Target, a CopC domain-containing protein from Acidiphilium: MRKSLKSASVIAALLAVPVSAMAHAYPAHETPPSGAVLKQLPGEVSITFTETINRHFSGIVVQGPNGKTVSHGINRLARNNPKTLIIHLRRSNRAGRYTVVWHALASDGHRTHGRYSFQVTP

Starting nanobody, numbered sequentially: QVQLQESGGGLVQAGGSLRLSCAASGSISIFVEIGWYRQAPGKQRELVAVINSEYTWYADSVKGRFTISRDNAKNTVYLQMDSLRPEDTAVYYCNALPLSGGGRSYWGQGTQVTVSS

Modelled complex:
Amino acid sequence: MRKSLKSASVIAALLAVPVSAMAHAYPAHETPPSGAVLKQLPGEVSITFTETINRHFSGIVVQGPNGKTVSHGINRLARNNPKTLIIHLRRSNRAGRYTVVWHALASDGHRTHGRYSFQVTP
Amino acid sequence: QVQLQESGGGLVQAGGSLRLSCAASGSISIFVEIGWYRQAPGKQRELVAVINSEYTWYADSVKGRFTISRDNAKNTVYLQMDSLRPEDTAVYYCNALPLSGGGRSYWGQGTQVTVSS
């Protein structure tokens, strides 16, 4: 009687509940990508999320190497993609690390947030 | 550091009303969003309502019954809960997200709402 129950039955049950239940919005694609090294600051940052987001309760803020905010204006959805949020950046020649701070409200009511960075070379 | 304090919870019969308050120890203008979550025993915490400077959002389960509002002069956000149902029974938490792109939000300690049938 000592071996019959350790069996894989429990393990199989765990495999039945995977990723398809995840409804949280996370970055699927970032432009510029996380960890990118660029020669100049782009005019905007965009994030394509894994889920449709509510633009009124989702946002991107970009901070420059000096800690000051370089993003400006309103966060908007890409014209043909309700999963893509876009923010404009002020022009800057400042080299260094730029930090992207984001938050999102998925259409199903889940809120997420995070951060990543890219660099601009001298 | 800003502190959030909820109040206004209690026991109420189904069909009744309660108003919850979330008082901040400083100006609420530093927050881009302030919202209410609830957590029933054995359930995950869920977003109920959220407000920013221009917009409100409500979970489908509370639309038409709950109203979120804010009073900047008192640094307070309210949740008016009408037509309460037993399934609204939960601990209600205030949550605030900083304007400066914080990776952290602020949570209150919660207030219990119990709706008896």

All structures and binding effects here were computed rather than measured, and they could be mistaken.

## Variant 1

Ile51→Pro + Tyr55→Pro + Ser100→Asn + Gly102→Leu gave what was likely a far poorer binder than the parent, the best design so far (here the starting nanobody). No reliable pose emerged. In the parent, Tyr55 of CDR2 had rested against the target's His56 and Phe57, while the other mutated residues made little or no contact. Losing that ring, or distorting CDR2 with prolines, could explain the result.

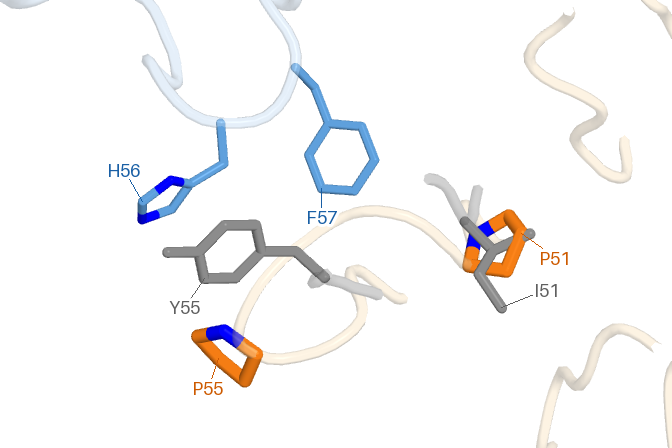
Tyr55→Pro and Ile51→Pro laid onto the parent's pose near target His56 and Phe57, with old side chains gray, new ones orange and target residues blue. In every panel, a dashed line is a polar contact in that particular model; a bond that most other predictions lack is treated as absent in the text.

## Variant 2

With Glu33→Pro + Asn52→Gln + Thr56→Asp + Gly102→Thr applied, predicted binding fell steeply, and the pose was uncertain. Glu33 in CDR1 had lain against the target's Phe57 and formed a salt bridge with its Arg111, which proline cannot do. Asn52 in CDR2 had hydrogen-bonded to the backbone of target His56, a bond that the longer glutamine might not reproduce.

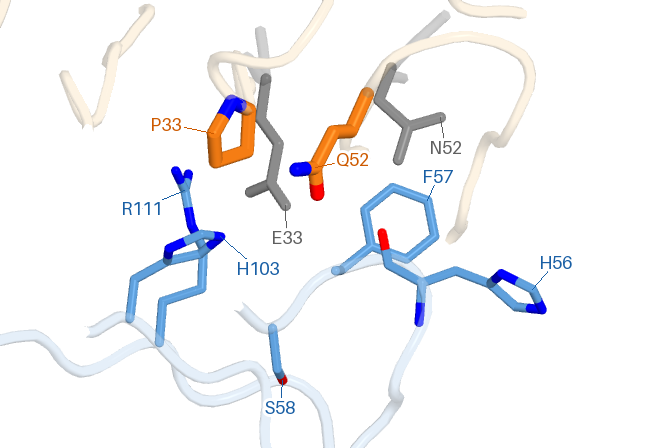
Glu33→Pro and Asn52→Gln, with target His56, Phe57 and Arg111.

## Variant 3

The short verdict on Ile51→Pro + Asn52→Arg + Gly101→Ile + Gly102→Thr was "much worse" for predicted binding. The binder could not be placed with confidence. Arginine was plausibly too long for Asn52's bond to the target backbone, though the proline or the loss of flexible CDR3 glycines may also have mattered.

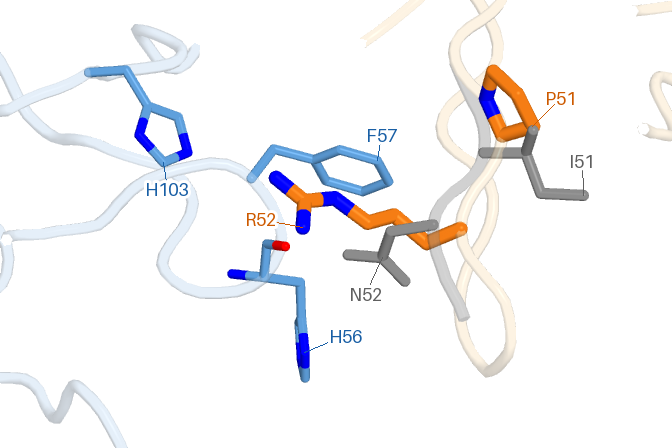
Asn52→Arg and Ile51→Pro, with target His56, Phe57 and His103.

## Variant 4

Once Glu33→Val + Tyr55→Ile was in the sequence, expected affinity was far lower. Again no dependable pose was found. Valine had no charge to offer the target's Arg111, and isoleucine lacked the flat ring that had met its His56 and Phe57. Either loss could have been responsible.

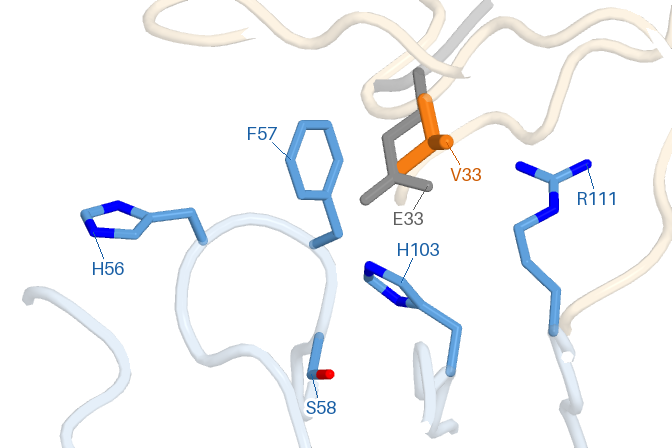
Glu33→Val, with target Phe57, His103 and Arg111.

## Variant 5

Val50→Pro + Tyr55→Trp + Asn95→Trp + Leu97→Tyr was predicted to make a poorer binder than the parent. Pro50 still touched the target's Phe57, Tyr97 still met its His103, and Trp55 kept the old packing while adding a hydrogen bond to its His56. However, Trp95 in CDR3 only lay against target Arg111, where Asn95 had made a hydrogen bond, and the binder's framework Tyr37 lost its bond to that arginine too. This suggested that bulk was a poor substitute for polar partners around the charged group.

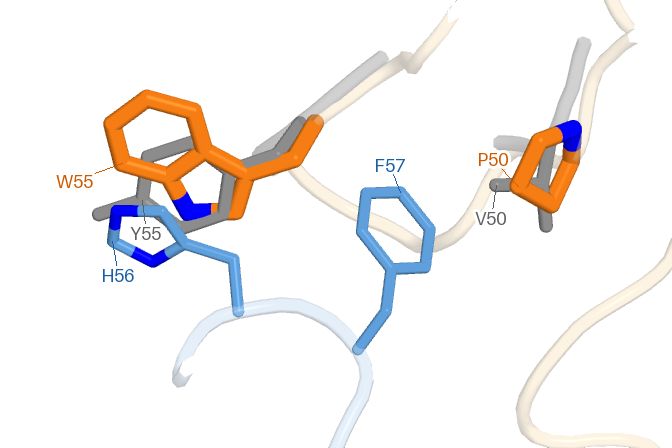
Tyr55→Trp and Val50→Pro, with target His56 and Phe57.

## Variant 6

When Val50→Leu + Asn52→Tyr was applied to CDR2, computed binding went down. Leu50 reached beyond the target's Phe57 to its Leu105 and Arg111. Tyr52 stayed against that phenylalanine but gave up the hydrogen bond to the His56 backbone, and the binder's Gly103 lost its backbone bond to target His113. The extra packing apparently did not make up for the missing bonds.

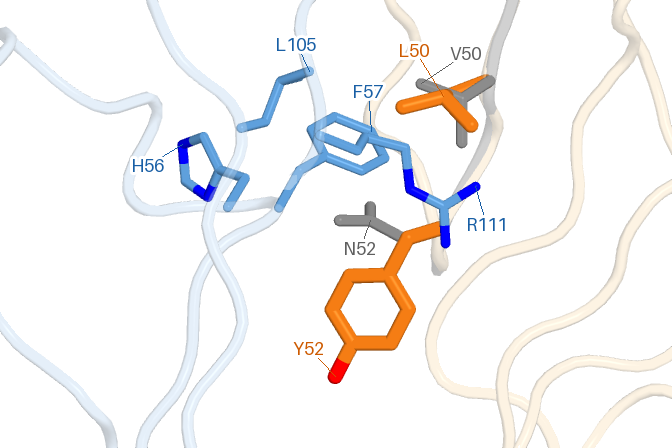
Val50→Leu and Asn52→Tyr, with the old binder laid onto the new pose beside target His56, Phe57, Leu105 and Arg111.

## Variant 7

Summed up briefly, the prediction for Glu33→Tyr + Asn52→Tyr was "far worse". Tyr52 had been compatible with a defined pose in variant 6, but here none was trustworthy. That cast suspicion on replacing Glu33, whose salt bridge to the target's Arg111 a neutral ring could not supply.

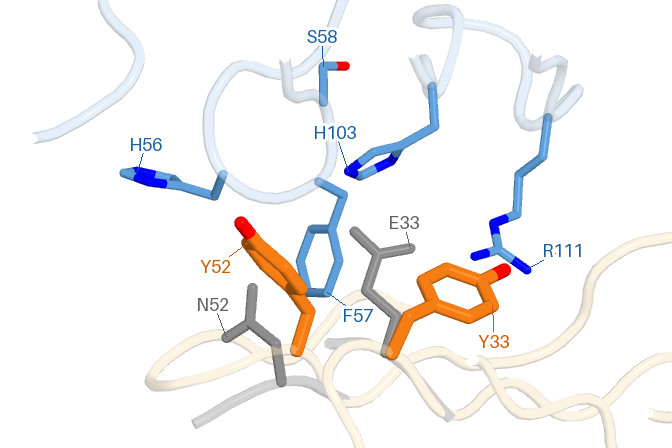
Asn52→Tyr and Glu33→Tyr laid onto the parent's pose, with target His56, Phe57 and Arg111.

## Variant 8

With Thr56→Glu + Trp57→Phe in the sequence, modelled affinity was much lower, and the binding position was unresolved. The binder's Trp57 in CDR2 had spread across the target's Phe57, Leu105 and Gly109, whereas Thr56 had only grazed that phenylalanine. A smaller ring may have covered this nonpolar patch less well, and the new charge beside it may have added to the cost.

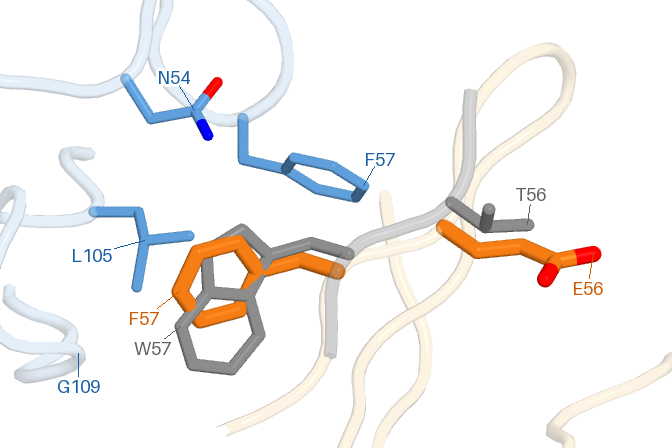
Trp57→Phe and Thr56→Glu, with target Phe57, Leu105 and Gly109.

## Variant 9

Ile51→Arg + Tyr55→Thr + Trp57→Phe + Gly103→Pro likely left a much weaker binder than the parent. Arg51 remained peripheral, and the smaller side chains at binder positions 55 and 57 kept their predecessors' partners, perhaps over less area. The clearest loss was in CDR3, where Gly103's backbone hydrogen bond to the target's His113 gave way to glancing contacts with its Val101, His113 and Arg115. Proline has no backbone NH and also restricts a loop's shape.

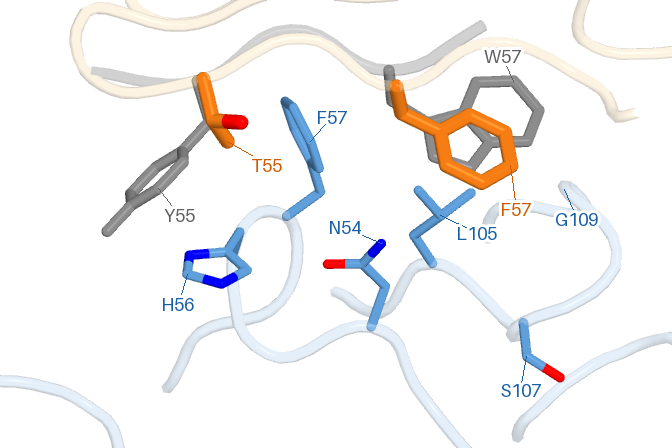
Trp57→Phe and Tyr55→Thr, with target His56, Phe57, Leu105 and Gly109.

## Variant 10

Applying Tyr55→Leu + Trp57→Tyr sent predicted binding sharply down. Leu55 still met the target's His56 and Phe57, and Tyr57 met its Phe57 and Leu105 but no longer reached Gly109. Since only these CDR2 residues had changed, the result suggested that at least one of the original rings mattered for its size and shape.

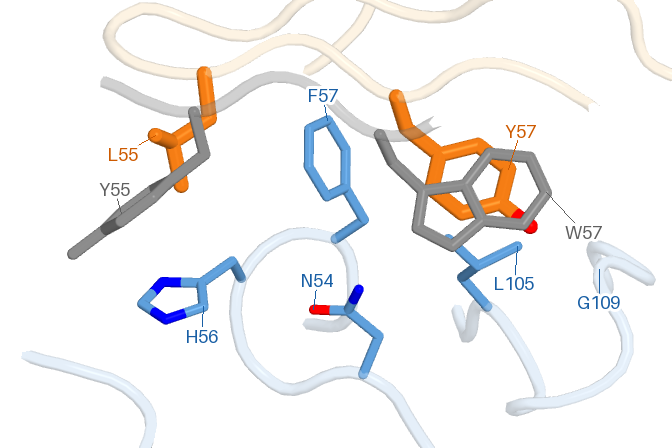
Trp57→Tyr and Tyr55→Leu, with target His56, Phe57, Leu105 and Gly109.

## Variant 11

For Asn52→Ile + Thr56→Asp, the computed outcome came down to "much worse". No convincing pose was obtained. Isoleucine's side chain could not hydrogen-bond to the backbone of the target's His56, and aspartate put a charge near its Phe57. Every replacement of Asn52, and every acid at binder position 56, had accompanied a predicted decline, though none was tested alone.

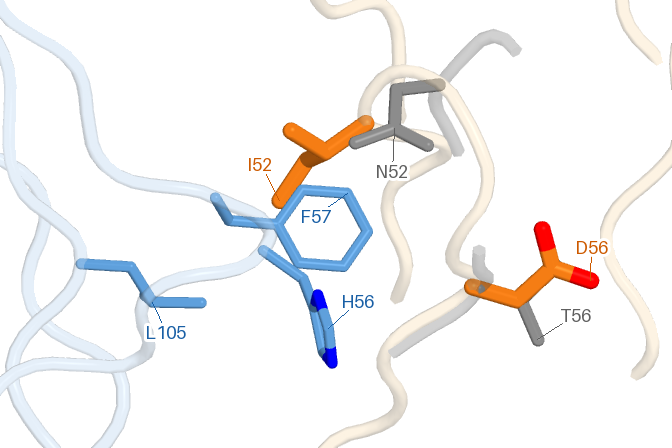
Asn52→Ile and Thr56→Asp laid onto the parent's pose, with target His56, Phe57 and Leu105.

## Variant 12

Once Leu97→Trp + Ser105→Glu was in CDR3, predicted affinity was higher. Leu97 had leaned on the target's His103, and the larger tryptophan extended this contact to Arg111, Thr112 and His113. Like the serine before it, the binder's Glu105 had no lasting partner. Broader coverage of the target's strand was a plausible explanation, although the mutations were not separated. This variant became the parent.

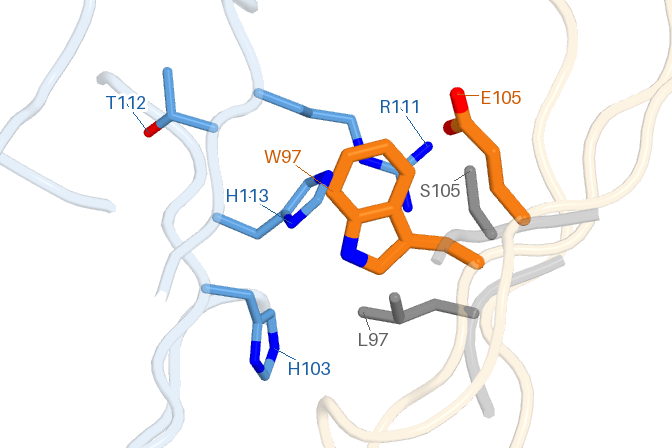
Leu97→Trp and Ser105→Glu, with target His103, Arg111, Thr112 and His113.

## Variant 13

Ile51→Phe + Trp97→Asp yielded what was likely a better binder than the new parent. Phe51, like isoleucine, only brushed the target's Phe57, while Asp97 gave up the tryptophan's packing and hardly reached target Arg111. An acid near that arginine might have been electrostatically favorable, but the contacts did not explain the gain. A large ring at position 97 was evidently dispensable. Both mutations were carried forward, along with Glu105.

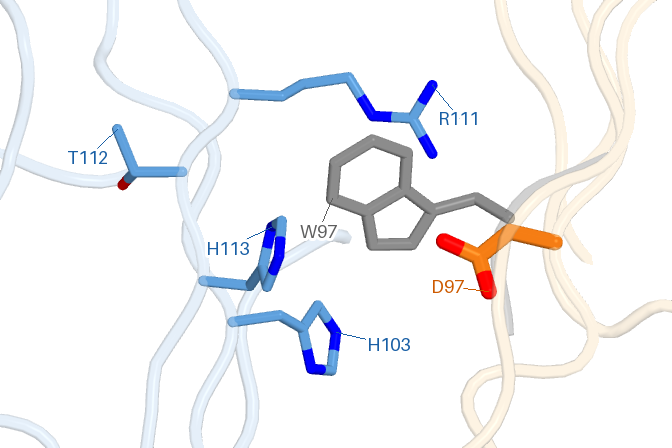
Trp97→Asp, with target His103, Arg111, Thr112 and His113.

## Variant 14

With Asp97→Leu + Ser100→Ile applied, expected binding dropped a long way. The pose shifted, with Leu97 lying against the target's His103 and His113 and Ile100 finding no stable contact. The binder's Glu33 and Glu105 gained hydrogen bonds to His103 and His113, respectively, while its Gly101 lost a backbone bond to target Arg115. This mix of gains and losses did not account for so large a fall, and the parent was retained.

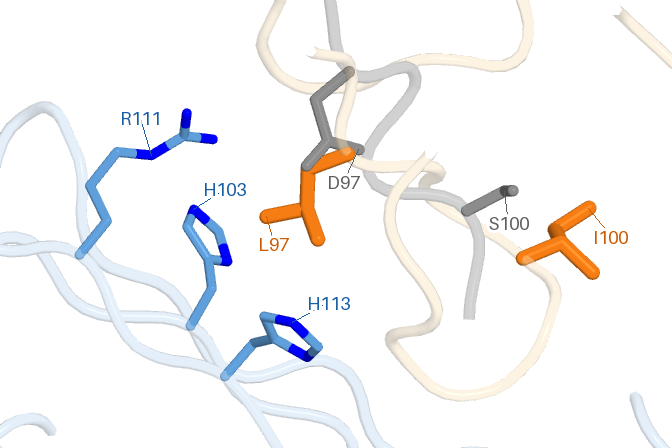
Asp97→Leu and Ser100→Ile, with target His103, Arg111 and His113.

## Variant 15

In a word, Pro98→Arg + Ser100→Ile was predicted to be neutral. Neither CDR3 position held a steady contact with the target before or after, which fitted the lack of effect. Ile100 was therefore tolerable in this setting, but the parent stayed as it was.

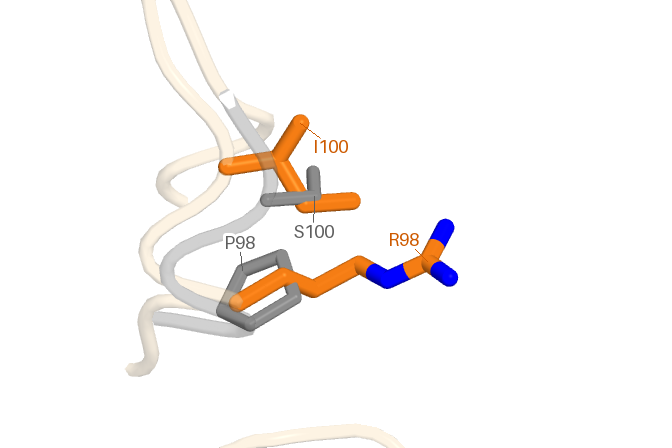
Pro98→Arg and Ser100→Ile, with no target residue close enough to be drawn.

## Variant 16

Once Thr56→Ala + Asp97→Leu + Pro98→Arg + Ser100→Ile was in the sequence, modelled affinity was higher than the parent's. The pose shifted, and Leu97 settled against the target's His103 and His113. Ala56 stayed marginal, Arg98 had no steady partner, and Ile100 skimmed target Val61, Gln63 and Thr69. The binder's unchanged Leu99 now packed against target Val61 and Val101, and its Glu33 against His103. In exchange, Asn52 lost its packing on target Phe57, and Gly101 its bond to Arg115.

This variant differed from variant 14 only by Ala56 and Arg98, so one or both reversed the outcome. Removing Pro98 may have let CDR3 bring Leu99 onto the valines, although that mutation had brought no gain in variant 15. All four mutations were kept.

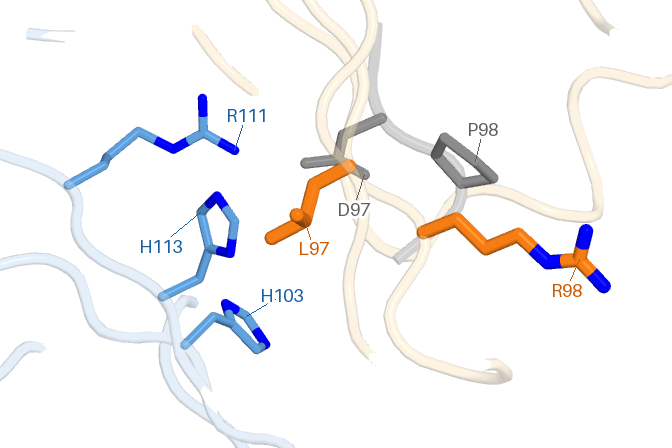
Asp97→Leu and Pro98→Arg, with target His103, Arg111 and His113.

## The final design and the target's preferences

Variant 16 was the best design overall, with a confidently modelled interface and far better predicted binding than the start. Its net changes were Ile51→Phe + Thr56→Ala + Pro98→Arg + Ser100→Ile + Ser105→Glu, since position 97 had returned to leucine.

Final sequence: QVQLQESGGGLVQAGGSLRLSCAASGSISIFVEIGWYRQAPGKQRELVAVFNSEYAWYADSVKGRFTISRDNAKNTVYLQMDSLRPEDTAVYYCNALRLIGGGREYWGQGTQVTVSS

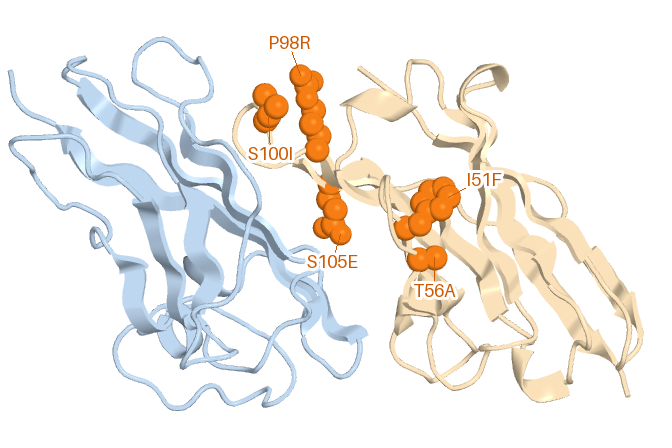
The final complex, with the target pale blue, the binder pale orange and side chains that differ from the start as orange spheres.

The predictions favored keeping the original contacts around the target's Phe57 and Arg111. Phe57 was covered by the binder's Glu33, Val50 and the large aromatics Tyr55 and Trp57, while the short amide of Asn52 bonded to the neighboring His56 backbone. Arg111 was best served by an acid at binder position 33, hydrogen-bonding partners in Tyr37 and Asn95, and nonpolar support from Leu47.

CDR3 offered more freedom, and the best choice at position 97 depended on the rest of the sequence. In the favored arrangement, nonpolar Leu97 and Leu99 together covered the target's Val61, Val101, His103 and His113, with the binder's Glu105 also against His113. The backbones of Gly101 and Gly102 bonded to target Gln63 and Arg115, respectively.

The predictions disfavored variants that replaced Glu33 or Asn52, shrank the rings at 55 and 57, put an acid at 56 or bulk at 95, introduced prolines, or replaced the glycines at 101 to 103. Because mutations always came in groups, these were warnings about combinations more than verdicts on single residues.